# Mutating a minibinder against a peptidase M12B domain-containing protein

Target, a peptidase M12B domain-containing protein: MAPHFDVNVIVVGRDKFSPEKLAQVDGSVAIMKAIFATFGPEVGTVRMYHLSSAQAGRLAIIRNYADAKTLTNLWSVKNDGIDLFVVRQITDPHFTGLSPIGADCSKNRVKGDNPRAPVVAMQELTAETGNAFAHEIGHFLGLRHCEDDPPSCAGTANDFMFASPGPFGGITAAQAAKMKTHCAVKP

Starting binder, 63 residues: MKKLIFEREMTDFDTFIAILPYFLESYPKKSLKEIFELVEEFLKKFNFKKALDFNKEFKEIYL

Predicted starting complex, target first:
């Protein structure tokens, strides 16, 4: 059995997503699956969850790390899958997504500055959003940006862990090996 | 008191259906035949074997 991880996609404020944006979530998941299919770990089961905008309240729009931390501490799926929170917007223009690096699998509330789990804002394009899903899960599974760890991305023109990767970002063998050691990855 | 609302488990068919519009929008000048060929190459490259059957079925319906 190939090494894999499951994903719980949590659409935050689902009632505020247009039908087009909801279809883009599904397309973005497919892009993410394609990125991980090259060298693994592979994406296993994807389960779709949501919160209404009433449930999310002010957190239906994420401003910064503090909001992402609060959101990911309030909600979790009680299984061994990675919780991937999908929001319409992160208002800080410096972030497409926010994720812990090498995160704990207990899903206990976190006390530091980072969220417990990945939070990704929908981008204009399906491929951008899907790449961001993979990128933030890469962080969750222990990877830093290529710019901060150049040997991990050696020999790649478009690695998924560049700070601003192109579509269908690649994964190196070193990155795959690192991610496969994470507690969320099952043999 | 409210819980996360489970909606569905994403199937191989859901994955295929989600990809097709992406190709249509990304390559607006290509014929439908060319689009299905690009989708086939993508699904082979990323080992989406069951989705290849869906792509063949859709090709037969629309071409």

The site had two parts. The binder's first strand paired with the target strand running from Val46 to Leu51, while the binder's helices covered a target helix bearing Asp26, Ala30, Lys33 and Ala34. Every structure and binding effect described here was computed, not measured.

## Round 1: p.Leu4Glu, p.Ile5Ser, p.Tyr22Phe

The predicted effect of these mutations was a decrease in binding. Binder Leu4 had nestled among target Ile10, Leu51, Trp75 and Val77, Ile5 had paired with target His50, and Tyr22 had reached target Ile31 and Phe168. The variant could not be placed reliably. A charge in Leu4's greasy surroundings may have been costly, but no mutation was tested alone.

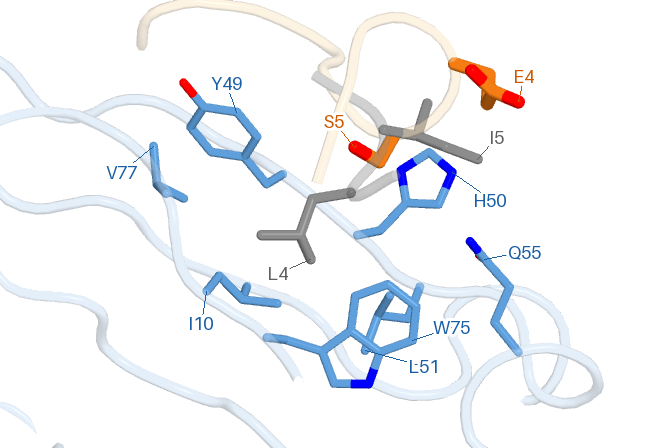
Mutations p.Leu4Glu and p.Ile5Ser, overlaid on the earlier pose near target His50, Leu51 and Trp75, with old side chains gray, new ones orange and target residues blue. The close-ups each come from a single predicted structure, whose polar contacts are dashed; the discussion ignores those that don't recur across predictions.

## Round 2: p.Glu7Arg, p.Arg8Met, p.Glu9Asp

According to the prediction, this variant bound far worse than the running best, still the starting design. Binder Glu7 and Arg8 had formed salt bridges with target Arg14 and Asp26, respectively, and Glu9 had touched target Thr45. No trustworthy pose emerged. Reversing one charge and removing another plausibly spoiled the strand's electrostatic match.

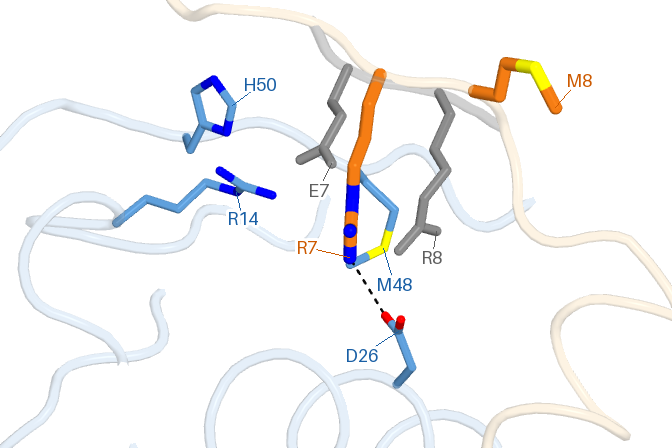
Mutations p.Arg8Met and p.Glu7Arg with target Arg14, Asp26 and Met48.

## Round 3: p.Phe6Thr, p.Tyr22Asp, p.Phe46Tyr

For this binder, modelled association was strongly disfavored relative to the running best. Binder Phe6 had rested on target Arg47 and Tyr49, while Tyr22 and Phe46 both met target Phe168. The new arrangement was uncertain, but losing the rings at positions 6 and 22 may have removed important nonpolar surface.

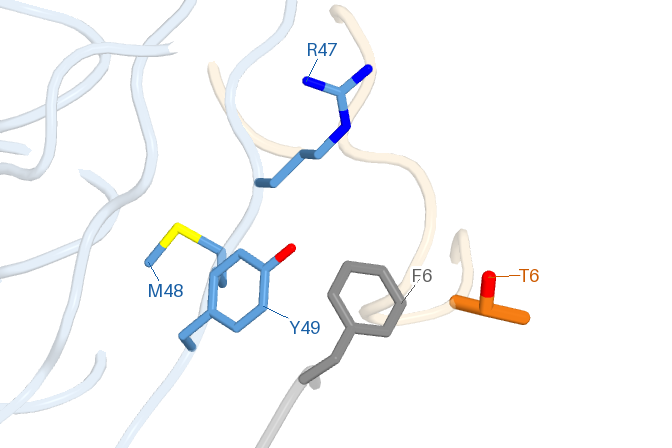
Mutation p.Phe6Thr, overlaid on the earlier pose beside target Arg47 and Tyr49.

## Round 4: p.Ile5Ala, p.Glu7Asp, p.Met10Pro, p.Tyr22Lys

The computed change was a large decrease in binding, without a dependable pose. Binder Met10 had made backbone hydrogen bonding to target Val46, and proline has no amide hydrogen to donate. The shorter Asp7 might also have struggled to reach target Arg14. The four effects could not be separated.

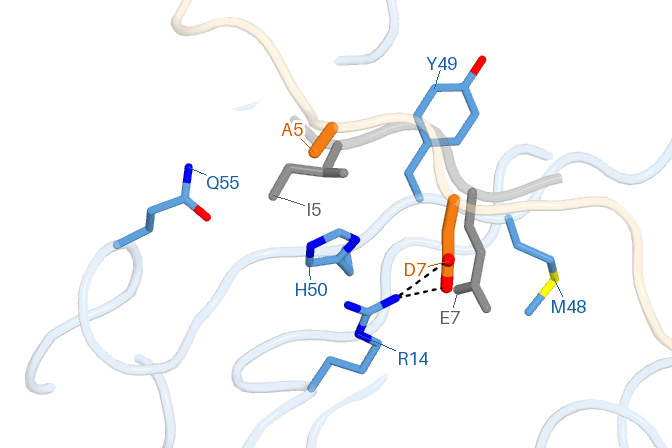
Mutations p.Glu7Asp and p.Ile5Ala with target Arg14, Met48 and His50.

## Round 5: p.Glu9Ile, p.Thr15Tyr, p.Ile19Asp

This variant was predicted to bind much worse than the running best. Binder Thr15 had hydrogen-bonded to target Lys33 and, like Ile19, lain against target Ala30. A bulky ring and a carboxylate may have fitted poorly over that small nonpolar residue, although no reliable pose was available to check.

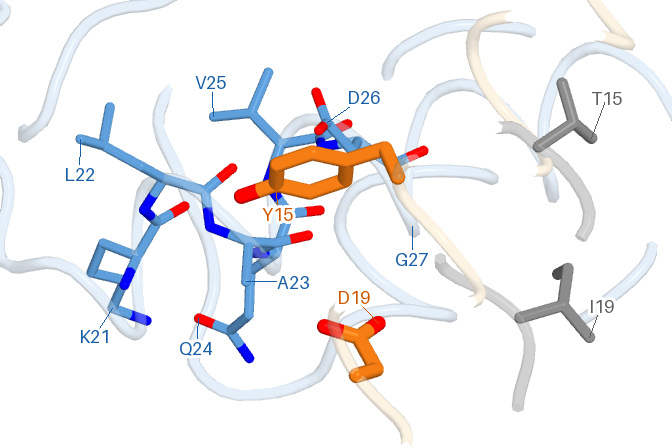
Mutations p.Thr15Tyr and p.Ile19Asp, overlaid on the earlier pose with target Lys21 through Gly27.

## Round 6: p.Lys2Ile

With p.Lys2Ile, predicted association was on par with the running best. Binder Lys2 had only grazed target Trp75, and isoleucine brushed Trp75 and Gln55 just as lightly. Lysine stayed.

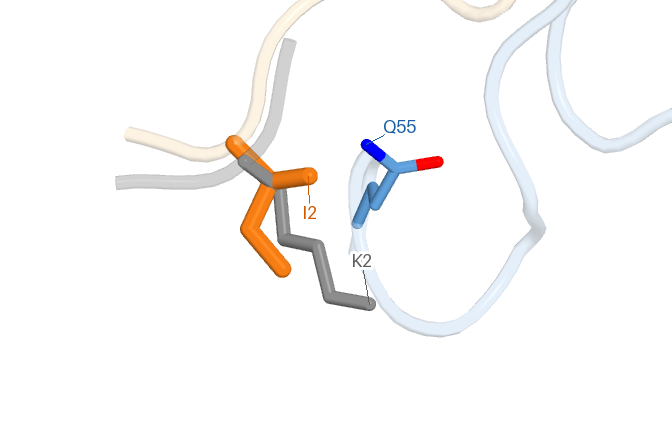
Mutation p.Lys2Ile beside target Gln55.

## Round 7: p.Lys2Arg

The computed binding change for p.Lys2Arg was essentially none. Arginine also skimmed target Trp75, and binder Ile19 picked up a contact with target Ile31. Position 2 seemed too peripheral for its chemistry to matter, and the starting design remained the running best.

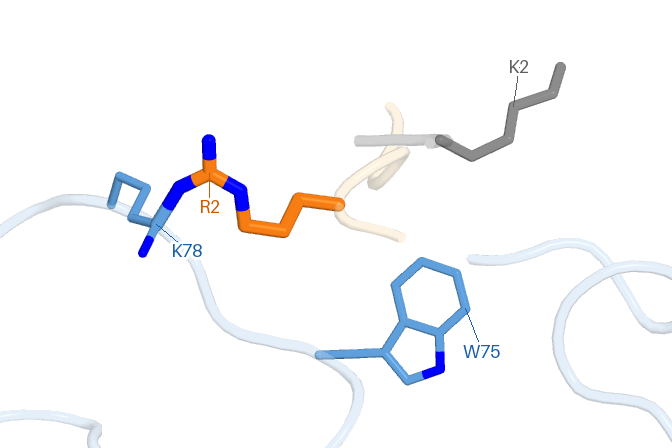
Mutation p.Lys2Arg near target Trp75 and Lys78, with the old binder overlaid on the new pose.

## Round 8: p.Met10Phe

According to the prediction, the p.Met10Phe variant bound better than the running best. In the loop after the binder's strand, phenylalanine kept methionine's contacts with target Asp26, Val29 and Val46 and also reached Met48. The broad ring probably filled the space between the target's helix and strand more completely. Elsewhere, binder Lys2 settled against target Trp75, and Phe46 against target Ala37. The mutation was carried forward.

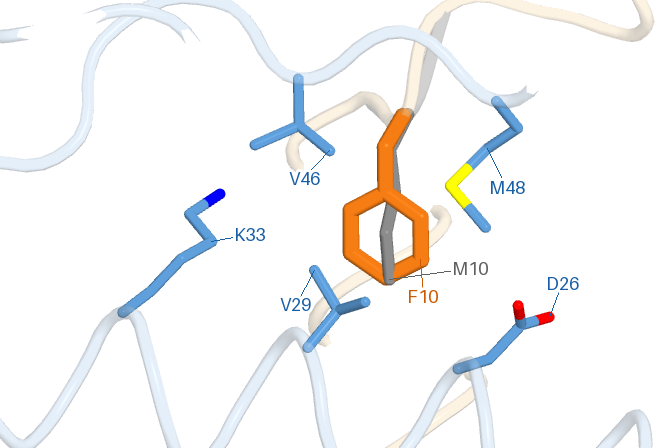
Mutation p.Met10Phe among target Asp26, Val29, Val46 and Met48.

## Round 9: p.Ile5Thr, p.Thr15Leu, p.Phe16Ala, p.Phe46Tyr

Modelled association for this binder was strongly favored over the running best. Binder position 15 exchanged a hydrogen bond to target Lys33 for nonpolar contact with Ala30. Binder Ile19 also met Ala30, and Phe48 gained target Ala37. Thr5 preserved the pairing with target His50, Tyr46 kept phenylalanine's contacts with target Ala34, Ala37 and Thr38, and position 16 had no lasting contact in either form.

Better coverage of the alanine-rich helix was a plausible cause, though no single mutation could be credited. Notably, p.Phe46Tyr had also appeared in round 3, so a group's outcome need not describe each member. All four were kept.

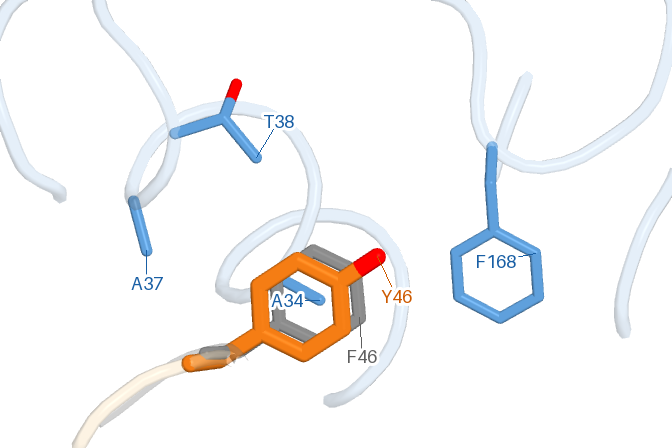
Mutation p.Phe46Tyr with target Ala34, Ala37, Thr38 and Phe168.

## Round 10: p.Arg8Lys, p.Pro21Asn, p.Lys49Pro

The predicted change was an increase in binding. Binder Lys8 retained arginine's salt bridge to target Asp26 and its pairing with Met48. Positions 21 and 49 made no persistent target contact, while binder Leu15 lost target Ala30 and Phe48 lost target Ala37. The contacts did not explain the gain, although moving prolines within helices could have altered the binder's own shape. This variant became the running best.

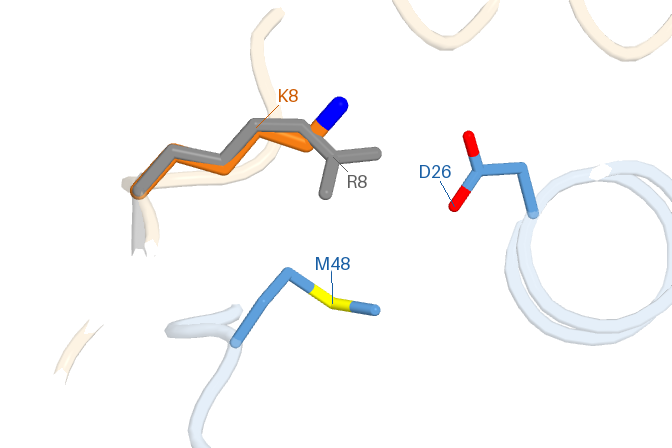
Mutation p.Arg8Lys with target Asp26 and Met48.

## Round 11: p.Phe6Trp

The p.Phe6Trp variant was predicted to bind about as well as the running best. Tryptophan lay against the same target residues, Arg47 and Tyr49, so the larger ring apparently offered nothing further. Phenylalanine stayed.

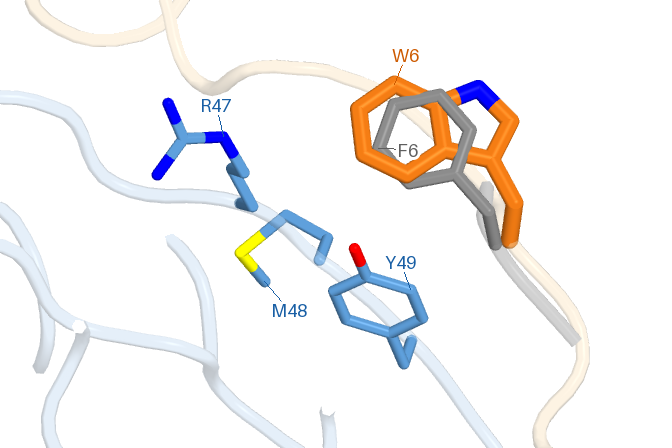
Mutation p.Phe6Trp against target Arg47 and Tyr49.

## Round 12: p.Leu15Ile, p.Ile17Lys, p.Glu25Ser

Computed association was on par with the running best. Binder Ile15 touched target Lys33 as leucine had, and position 17 remained without steady contact. Ser25 gave up glutamate's hydrogen bonds to target Gln24 and Thr126. The Lys8 salt bridge and Phe10's contact with target Lys33 also disappeared, suggesting that these interactions were dispensable or compensated. The mutations were not kept.

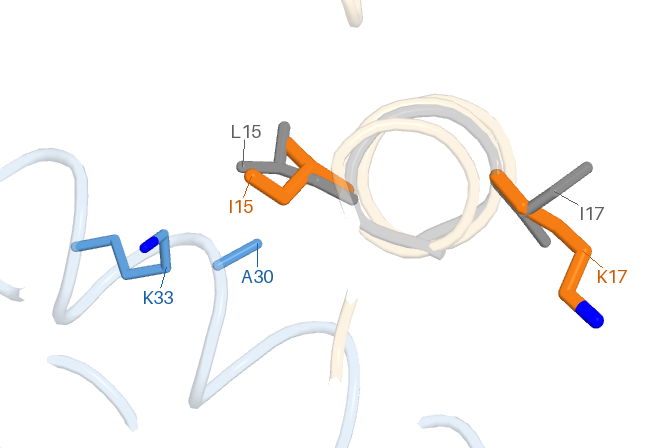
Mutations p.Leu15Ile and p.Ile17Lys with target Ala30 and Lys33.

## Round 13: p.Thr5Ile, p.Lys8Arg, p.Ala16Phe, p.Phe48Asn

The predicted effect was a decrease in binding. Three mutations restored starting residues without changing their own contacts. Asn48, however, lost the contacts that binder Phe48 had made with target Lys33 and Ala34. Elsewhere, binder Leu15 regained target Ala30 and Phe10 lost target Lys33. Removing the ring may have uncovered the helix, but the reversions could also have contributed. The running best stood.

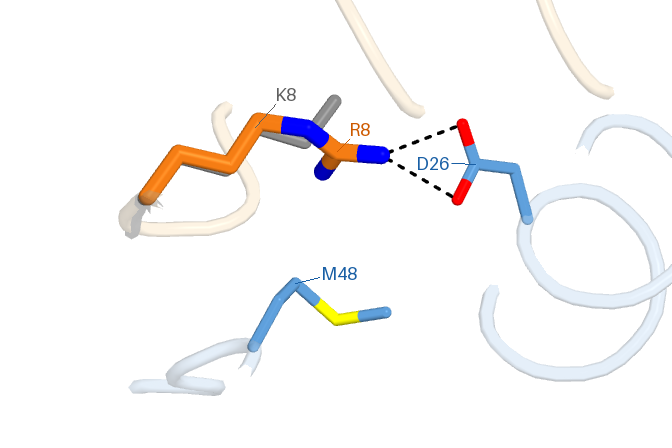
Mutation p.Lys8Arg with target Asp26 and Met48.

## Round 14: p.Phe10His

According to the prediction, the p.Phe10His variant bound worse than the running best. Histidine retained contact with target Asp26, Val29, Val46 and Met48, and added hydrogen bonds to Lys33 and the Asp26 backbone. Those bonds perhaps failed to repay the cost of stripping water from a polar ring in a largely nonpolar niche. Phenylalanine stayed.

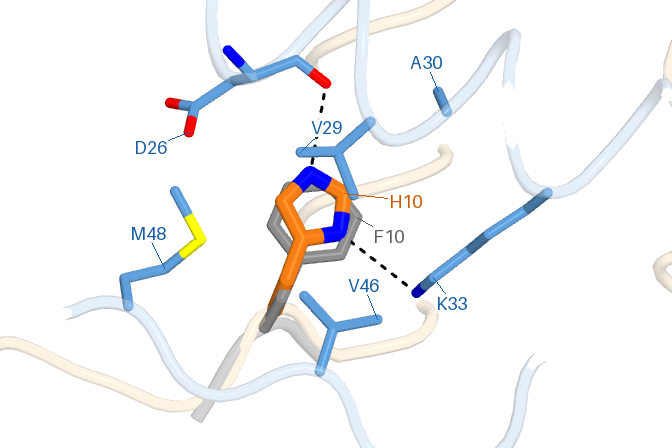
Mutation p.Phe10His among target Asp26, Val29, Lys33, Val46 and Met48.

## Round 15: p.Leu4Thr

With p.Leu4Thr, modelled association was on par with the running best. The smaller threonine still touched target Tyr49, Leu51 and Trp75 but lost Ile10, Ser76 and Val77. Binder Lys3's hydrogen bond to target Gln55 and the Lys8 salt bridge also vanished. Filling this patch completely thus seemed unnecessary, and the mutation was not adopted.

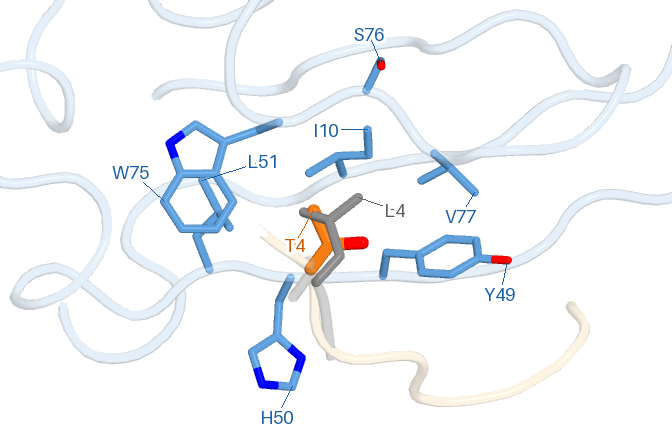
Mutation p.Leu4Thr with target Ile10, Tyr49, Leu51, Trp75 and Val77.

## The final design

The overall best came from round 10 and combined the mutations of rounds 8, 9 and 10. It had a confidently modelled interface and was predicted to bind far better than the start.

Final binder: MKKLTFEKEFTDFDLAIAILNYFLESYPKKSLKEIFELVEEFLKKYNFPKALDFNKEFKEIYL

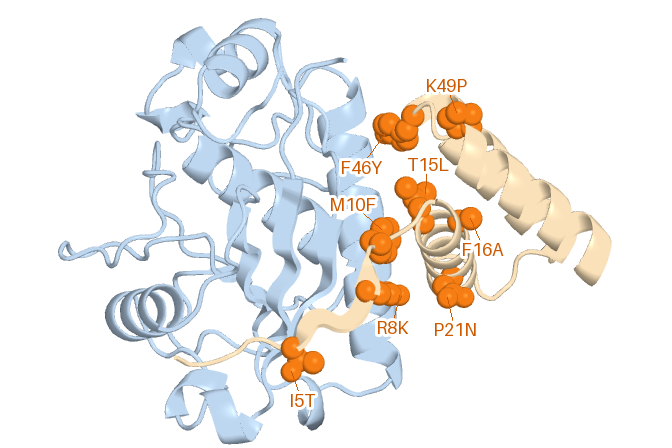
The final complex, with the target pale blue, the binder pale orange and side chains that differ from the start as orange spheres.

## What this target wants

The predictions favored a binder strand paired with target Val46, Met48 and His50, carrying an aromatic residue at position 6, glutamate at 7 opposite target Arg14, and a basic residue at 8 near target Asp26, although that last salt bridge appeared expendable. The clearest single preference was phenylalanine at binder position 10, over both methionine and histidine.

Over the target helix and nearby Phe168, the favored designs placed aliphatic side chains at binder positions 15 and 19 and aromatic ones at 22, 42, 46 and 48, though none of these was tested alone. Position 2 was permissive, and position 4 accepted leucine or threonine.

On the evidence of grouped mutations, the predictions disfavored charges at binder positions 4, 19 and 22, charge reversal at 7, proline at 10, and loss of the rings at 6 and 48.